# Antibody Fv variants against a Chloropicon Complex 1 LYR protein domain-containing protein

Target sequence: MASSTQVGHLFRQYMRAAQKFPDVNVREFLKRRGREEFRKHANETDGTKLKKIITEGEKSIAMIERTSLVYGIYAPKHPSVLMK

Starting Fv, with VH and VL each numbered sequentially: VH: EVQLQESGPSLVKPSQTLSLTCSVTGDSVSSDAYSWIRKFPGNKLEYMGYISYRGSTYYHPSLKSRISITRDTSKNQHYLQLSSVTTEDTATYYCANMARFYWGEGTLVTVSA VL: DIVLTQSPATLSVTPGDSVSLSCRASQSIDIFLHWYQQKSHESPRLLIKYAFFKMSGIPSRFSGSGSGTDFTLSINSVETEDFGMYFCQQGFNLPVTFGGGTKLEIK

The two are predicted to dock like this:
């Protein structure tokens, strides 16, 4: 069953994934977009809507991790190091 | 500033191996990933593959049986080898750092009998 | 592979005209689309990274927009140095792919 605790965990996971992105412009854009999306759903209690929010969030995390991995292969050894 | 320069023969015969060198200045080949891209007559660009900062490689599936990307960190160079070439491999070959968007000047390789 | 379709293939304009170049992706690539300019006998020059982040030194007349599958490069008041080829490139998934290009030429 989807819950607000799962949404909170998902948001933290999303922010960790975004923080690893090498390009500072993309990193800050993803973080801002993530905050806006999770705030939009902060008070959601409907189980069907919560399940959809979690599914979309998982897709976003997977996308960020895949694209971060692509750029991480191109980028410096420390994925958390900001690129200038 | 980072500079990339391709070098190698401009004419290769069919069935031979195309061998190119990318010389990097202003950055270390062991600190970043480097790619090869080619541009065919008619302006079609094809991504060929990369060698990562750890020395691991990725190759485009259509080239995987014929391509090798290697490096020599002491010379700050990386290399492209493409075996069994045909006239369809005639292209301008670029080395690039795709994460930082640096491109070499490119070198035209003609495959002709 | 993700296919990028650029249109039009050729755009003939007079300096001073404003133009829009289209790049459409075969699946969503979010903002992971980059725009290059390439003039004859030169290497590609990055204009815009990640759909809309203009690179340092690129004139203000250039801008990028879009996300998902539809992307646009806009040039307000084309100048004579702007003529050449324009390519989009996706960095969303391997293999990296490029569009077929738009040739911007003088009318």
């Amino acid at each position: 069953m989807a819950s607000s605790t799962q949404v909170g965990h998902l948001f933290r996971q999303y922010m960790r994934a975004a923080q690893k992105f090498p390009d500072v412009n993309v990193r800050e854009f993803l973080k801002r977009r993530g905050r806006e999306e999770f705030r939009k759903h902060a008070n959601e209690t409907d189980g069907t809507k919560l399940k959809k929010i979690i599914t979309e969030g998982e897709k976003s995390i997977a996308m960020i991790e895949r694209t971060s991995l692509v750029y991480g292969i191109y980028a410096p050894k420390h994925p958390s190091v900001l690129m200038k | 500033e980072v500079q990339l320069q391709e070098s190698g023969p401009s004419l290769v015969k069919p069935s031979q191996t195309l061998s190119l060198t990318c010389s990097v200045t202003g950055d270390s080949v062991s600190s970043d990933a480097y790619s090869w891209i080619r541009k065919f007559p008619g302006n079609k660009l094809e991504y060929m593959g990369y060698i990562s900062y750890r020395g691991s490689t990725y190759y485009h599936p259509s080239l995987k049986s014929r391509i090798s990307i290697t490096r020599d960190t002491s010379k700050n160079q990386h290399y492209l080898q493409l075996s069994s070439v045909t006239t369809e491999d005639t292209a301008t070959y670029y080395c690039a750092n795709m994460a930082r968007f640096y491109w070499g000047e490119g070198t035209l390789v003609t495959v002709s009998a | 592979d993700i296919v990028l379709t650029q249109s039009p293939a050729t755009l003939s304009v007079t300096p001073g005209d404003s133009v829009s170049l289209s790049c459409r992706a075969s699946q969503s690539i979010d903002i992971f689309l980059h725009w290059y300019q390439q003039k004859s006998h030169e290497s590609p020059r990055l204009l815009i990274k990640y759909a809309f982040f203009k690179m340092s030194g690129i004139p203000s007349r250039f801008s990028g927009s879009g996300s998902g599958t539809d992307f646009t490069l806009s040039i307000n008041s084309v100048e004579t140095e702007d003529f050449g080829m324009y390519f989009c490139q996706q960095g969303f998934n391997l293999p990296v792919t490029f569009g077929g290009g738009t040739k911007l030429e003088i009318k």

All structures and effects described here were computed, and none rests on a binding measurement.

Variant 1. Two VL edits, D to K at position 30 and Y to F at position 50, were expected to hurt binding greatly. In the starting design, VL D30 formed a salt bridge with target R33 and touched M63, while VL Y50 lay against target F21, D23, V26 and Y71. The variant had no reliable pose. Lysine would put a positive charge beside an arginine and phenylalanine lacks the tyrosine hydroxyl, so either could have contributed. The starting design remained the current lead.

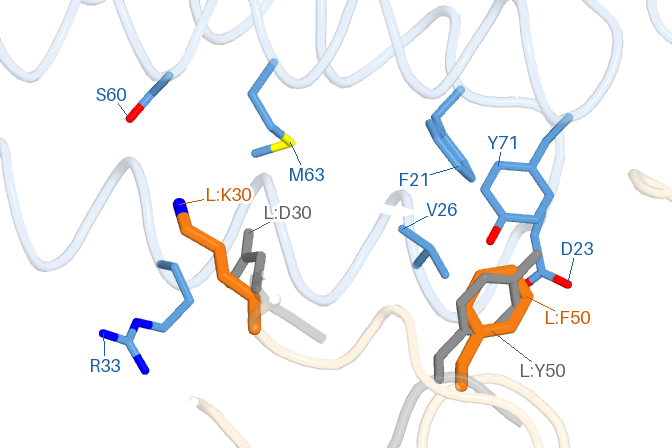
VL Y50F and D30K near target F21, D23, V26, R33, M63 and Y71, with old side chains gray, new ones orange and target residues blue. In every panel, a dashed line is a polar contact in that particular model; the text goes by what most predictions agree on, which may be fewer bonds.

Variant 2. With S to L at VH position 35 and Y to K at VL position 50, the expected harm was large. VH S35 had only grazed target Y74, and leucine might have crowded that spot. Lysine at VL 50 could in principle pair with target D23, but it offered no ring for F21, V26 and Y71. No dependable pose emerged, and both edits were dropped.

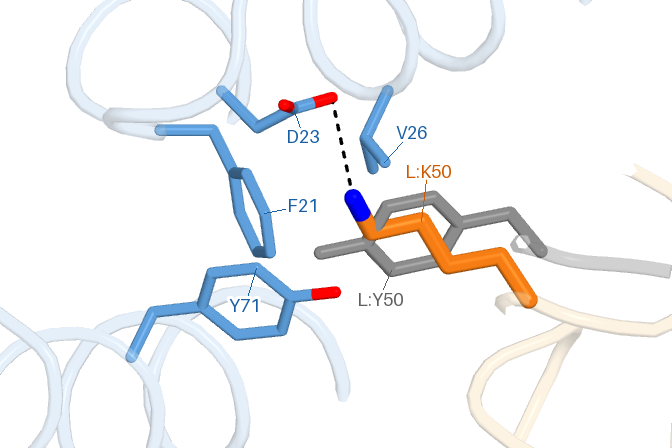
VL Y50K with target F21, D23, V26 and Y71.

Variant 3. This variant combined R to L at VH position 100 with F to R at VL position 32, and was expected to hurt badly. VH R100 had no consistent target contact, whereas VL F32 rested on target F21, M63 and T67. A charged arginine probably suited that mostly nonpolar patch poorly, although the complex was too uncertain to show it. The current lead was kept.

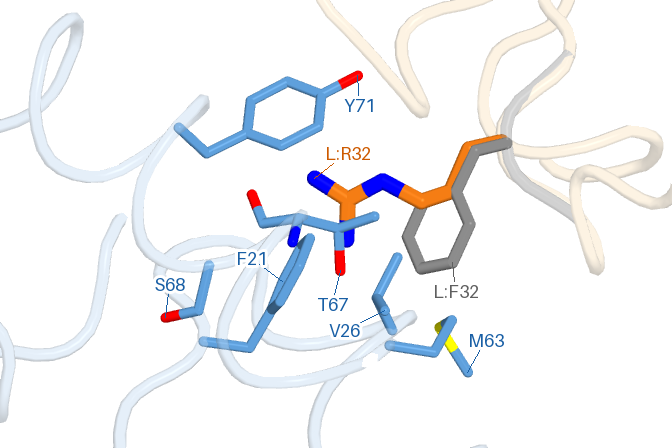
VL F32R, overlaid on the earlier design's pose, with target F21, M63, T67 and Y71.

Variant 4. The same sites took R to V at VH position 100 and F to L at VL position 32, which was also expected to hurt severely. Leucine kept VL 32 nonpolar, yet the Fv could not be placed with confidence. Target F21, M63 and T67 may have needed a broad, flat ring, or VH R100 may have mattered indirectly. Neither edit was retained.

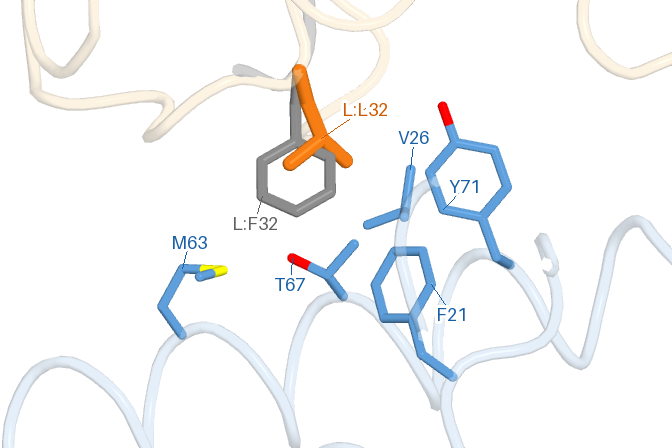
VL F32L with target F21, V26, M63, T67 and Y71.

Variant 5. S to V at VH position 30, together with D to L at VL position 30, was expected to hurt. VH S30 had no lasting contact to lose. At VL 30, leucine might have suited target M63 but could not replace the salt bridge to R33, making it the likelier cause. The pose was unreliable, and the starting design stayed the current lead.

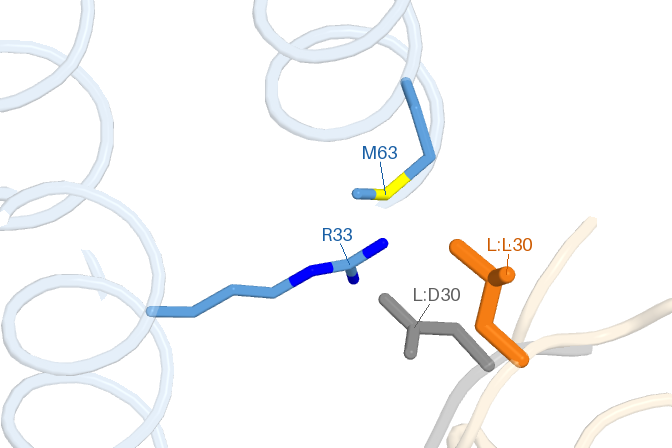
VL D30L beside target R33 and M63.

Variant 6. The edits were M to N at VH position 98 and F to Y at VL position 92, and they were expected to help greatly. In CDR-H3, M98 had only brushed target Y71; asparagine hydrogen-bonded to the backbone of target I73 and packed against I73 and Y74. In CDR-L3, tyrosine kept the phenylalanine's contacts with target M63, R66 and T67 and added two hydrogen bonds to R66, one involving backbone.

Elsewhere, VH S31 gained a backbone hydrogen bond with target K77, VH F101 met target Y74, and VL H34 packed against target Y71. Both edits plausibly worked by adding polar contacts while providing packing, though their shares could not be separated. This variant became the current lead.

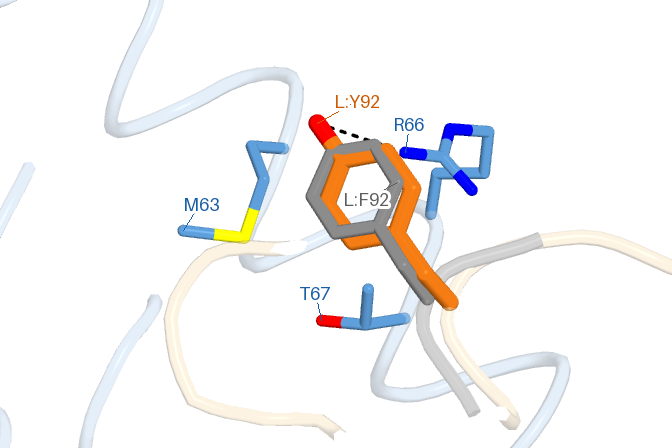
VL F92Y with target M63, R66 and T67.

Variant 7. Pairing S to N at VH position 52 with N to D at VL position 93 was expected to hurt. Neither residue at VH 52 held a steady contact. VL N93 had hydrogen-bonded to target R66, but aspartate merely lay against it, despite the complementary charge. VH N98 also lost its packing on target Y74, and VL F32 and H34 lost theirs on target Y71. Variant 6 remained the current lead.

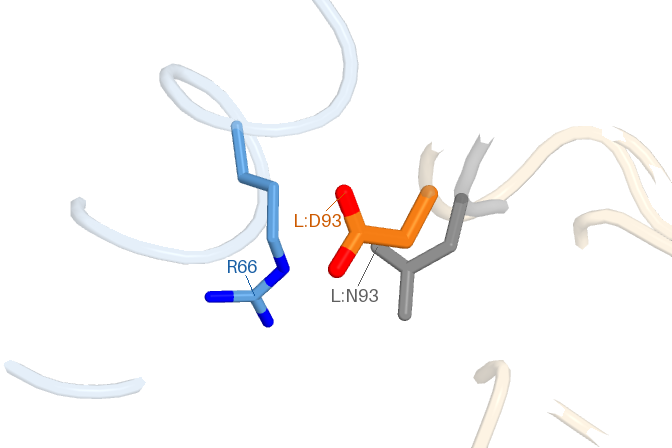
VL N93D next to target R66.

Variant 8. Two VL edits, F to T at position 52 and N to D at position 93, were expected to hurt binding. The small threonine gave up the ring's contact with target F29, and aspartate again lacked the hydrogen bond to target R66. The Fv shifted, gaining VH contacts with target G72 and the L69 backbone while losing others with I73 and K77. The gains apparently did not cover the losses, and the edits were discarded.

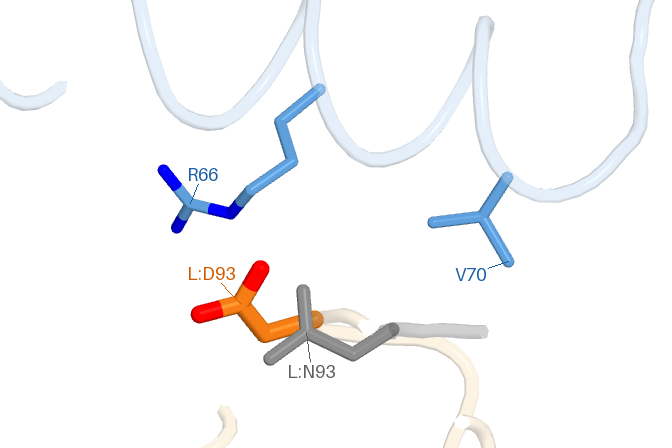
VL N93D with target R66 and V70.

Variant 9. Two VH edits, S to T at position 30 and S to N at position 52, were expected to help. VH S30 had skimmed target K77, and threonine made no steady contact. Asparagine at VH 52 now reached target G72, whose lack of a side chain allows a close approach. In the shifted pose, VH A33 also met G72 and VH Y50 lay on target Y71 and G72, while VH Y50 left I73, and VH S31 and Y53 left K77.

A closer fit around this target loop may explain the gain. Since the same asparagine made no steady contact in variant 7, its value probably depended on context. Both edits were carried forward in the new current lead.

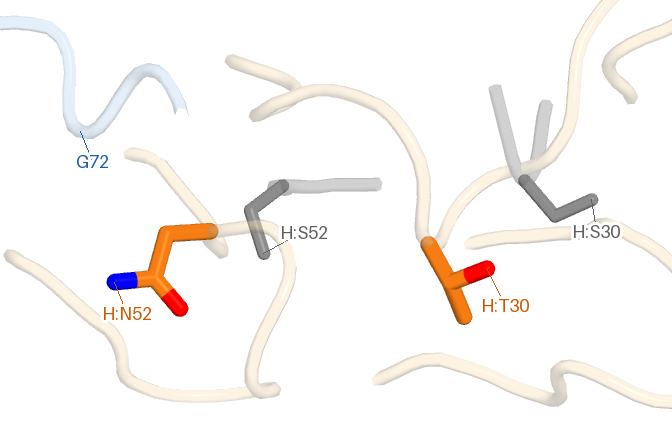
VH S52N and S30T shown with target G72.

Variant 10. Y to H at VH position 53 came with Q to W at VL position 89, and the pair was expected to hurt. VH 53 moved from target Y74 to I73, where histidine made a backbone hydrogen bond. Tryptophan at VL 89 packed against target Y71 but lost glutamine's hydrogen bond to it. The pose moved, pulling VH Y50 and N52 off target G72. Those losses may have outweighed the new contacts, including VL F32 and H34 packing on Y71. Variant 9 stayed the current lead.

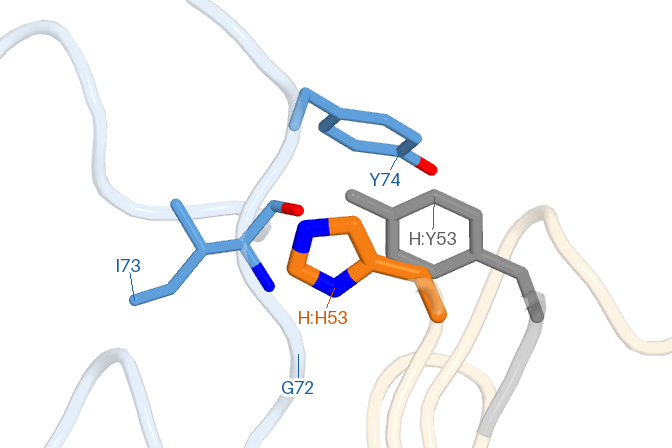
VH Y53H with target G72, I73 and Y74.

Variant 11. For D to N at VL position 30 and L to W at VL position 94, the prediction was that binding would be badly hurt. Asparagine resembles aspartate in shape but lacks the charge for a salt bridge with target R33. Tryptophan may have been too bulky where leucine had rested on target V70. With no trustworthy pose, the cause stayed open, and neither edit was kept.

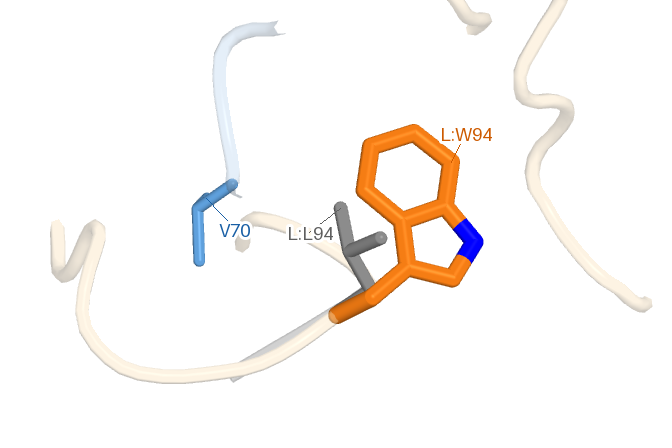
VL L94W, overlaid on the earlier design's pose, near target V70.

Variant 12. A to G at VH position 33, made with N to D at VL position 93, was expected to hurt greatly. Without its methyl group, VH 33 no longer touched target G72; VH N52 also lost G72, and VH A99 lost target I73. This time VL D93 did form a salt bridge with target R66 in place of the hydrogen bond, which apparently could not offset the looser fit on the loop. The current lead stood.

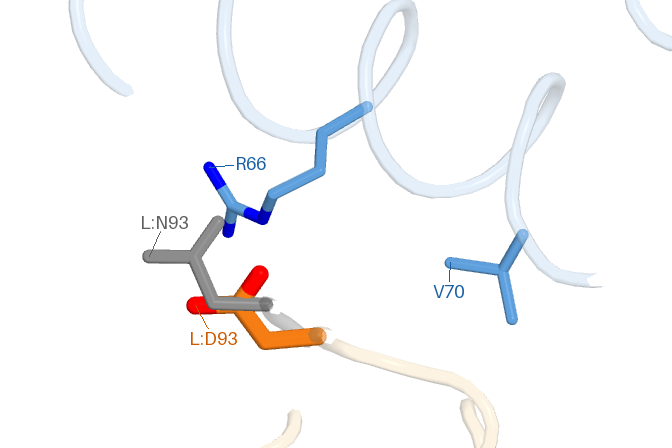
VL N93D shown beside target R66 and V70.

Variant 13. Two VL rings were replaced, F to L at position 32 and F to Q at position 53, and the expected harm was severe. VL F32 had covered target F21, M63 and T67, and VL F53 had rested on target N25. As in variant 4, no credible pose was found. Leucine at VL 32 thus gave a similar result with VH R100 intact, adding to the suspicion that this site needed its ring. Both edits were dropped.

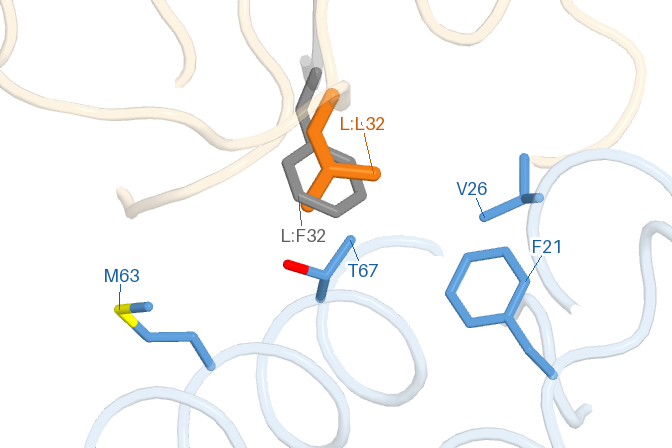
VL F32L near target F21, V26, M63 and T67.

Variant 14. Together, Y to L at VH position 50 and G to N at VL position 91 were expected to hurt heavily. VH Y50 had lain on target Y71 and G72, whereas leucine met I73 and Y74. VL G91 had lightly touched target T67, V70 and Y71; asparagine grazed only V70. The Fv moved, with VH A33 and N52 leaving target G72 and VH S31 and D32 reaching target K77 and P76. Losing the ring or crowding the glycine site could have displaced it. The current lead was unchanged.

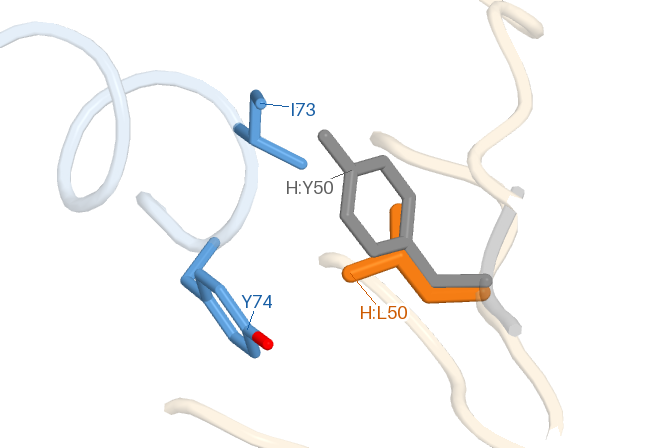
VH Y50L with target I73 and Y74, with the old binder overlaid on the new pose.

Variant 15. The VL edits F to L at position 32 and Y to I at position 50 were expected to do great harm. Both original rings had pressed on target F21, with VL F32 extending to M63 and T67 and VL Y50 to D23 and V26. Smaller branched side chains probably could not cover this surface, though the pose was too uncertain to confirm that. Neither edit was adopted.

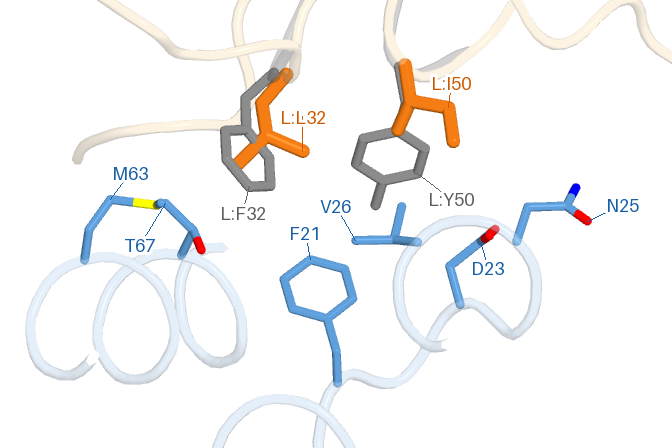
VL F32L and Y50I, overlaid on the earlier design's pose, with target F21, D23, V26, M63 and T67.

Variant 16. Y to I at VL position 50, now with N to D at VL position 93, was expected to hurt markedly. Isoleucine kept target V26 but lost F21 and D23, and aspartate touched target R66 without hydrogen-bonding. As the pose shifted, VH Y50 and N52 gained hydrogen bonds to the backbone of target L69 and G72, respectively. However, VH A33 left G72, VH Y50 left target Y71, and VH N98 lost its hydrogen bond to the Y71 backbone. The edits were not kept.

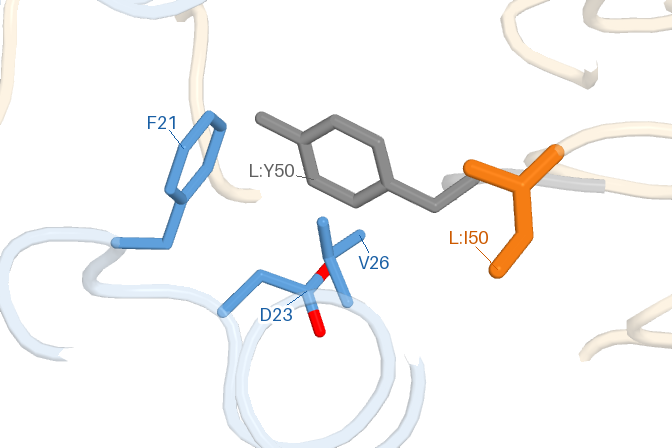
VL Y50I with target F21, D23 and V26.

The best design overall was variant 9, carrying VH S30T, S52N and M98N and VL F92Y. It had a confidently modelled interface and was expected to bind far better than the starting Fv.

Final sequence: VH: EVQLQESGPSLVKPSQTLSLTCSVTGDSVTSDAYSWIRKFPGNKLEYMGYINYRGSTYYHPSLKSRISITRDTSKNQHYLQLSSVTTEDTATYYCANNARFYWGEGTLVTVSA VL: DIVLTQSPATLSVTPGDSVSLSCRASQSIDIFLHWYQQKSHESPRLLIKYAFFKMSGIPSRFSGSGSGTDFTLSINSVETEDFGMYFCQQGYNLPVTFGGGTKLEIK

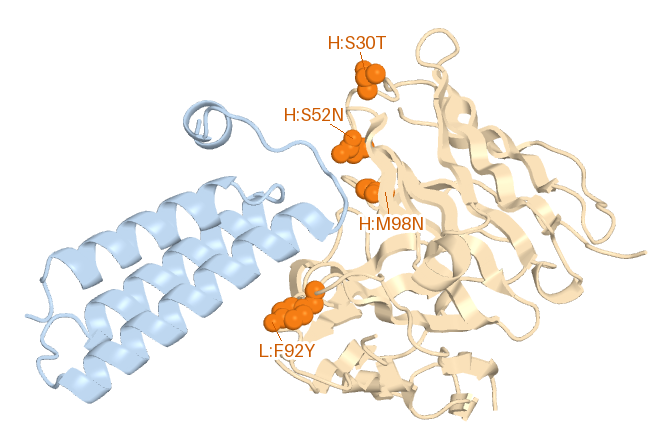
The whole final complex, with the target pale blue, the binder pale orange and side chains differing from the start as orange spheres.

Because edits always came in pairs, single-position preferences remain inferences. The predictions favored aromatic side chains on the target's largely helical face: VL F32 on F21, M63 and T67, VL Y50 on F21, D23 and V26, and VL Y92 on M63 and R66, with hydrogen bonds to the latter. Around these, the preferred design kept VL D30 opposite target R33, VL K49 opposite D23, neutral VL N93 on R66, VL F52 on F29 and VL L94 on V70.

On the target loop from Y71 to Y74, the predictions favored close packing and hydrogen bonds. VH A33, Y50 and N52 surrounded G72, VH Y53 covered Y74, VH N98 bonded to the Y71 backbone, and VL H34 and Q89 also hydrogen-bonded to Y71.

They disfavored every variant that replaced VL F32 or Y50, even with another nonpolar residue, removed the negative charge at VL 30, or added one at VL 93. Extra bulk at VL 89, 91 or 94 and smaller side chains at VH 33 or 50 also looked unfavorable, each on the evidence of one variant.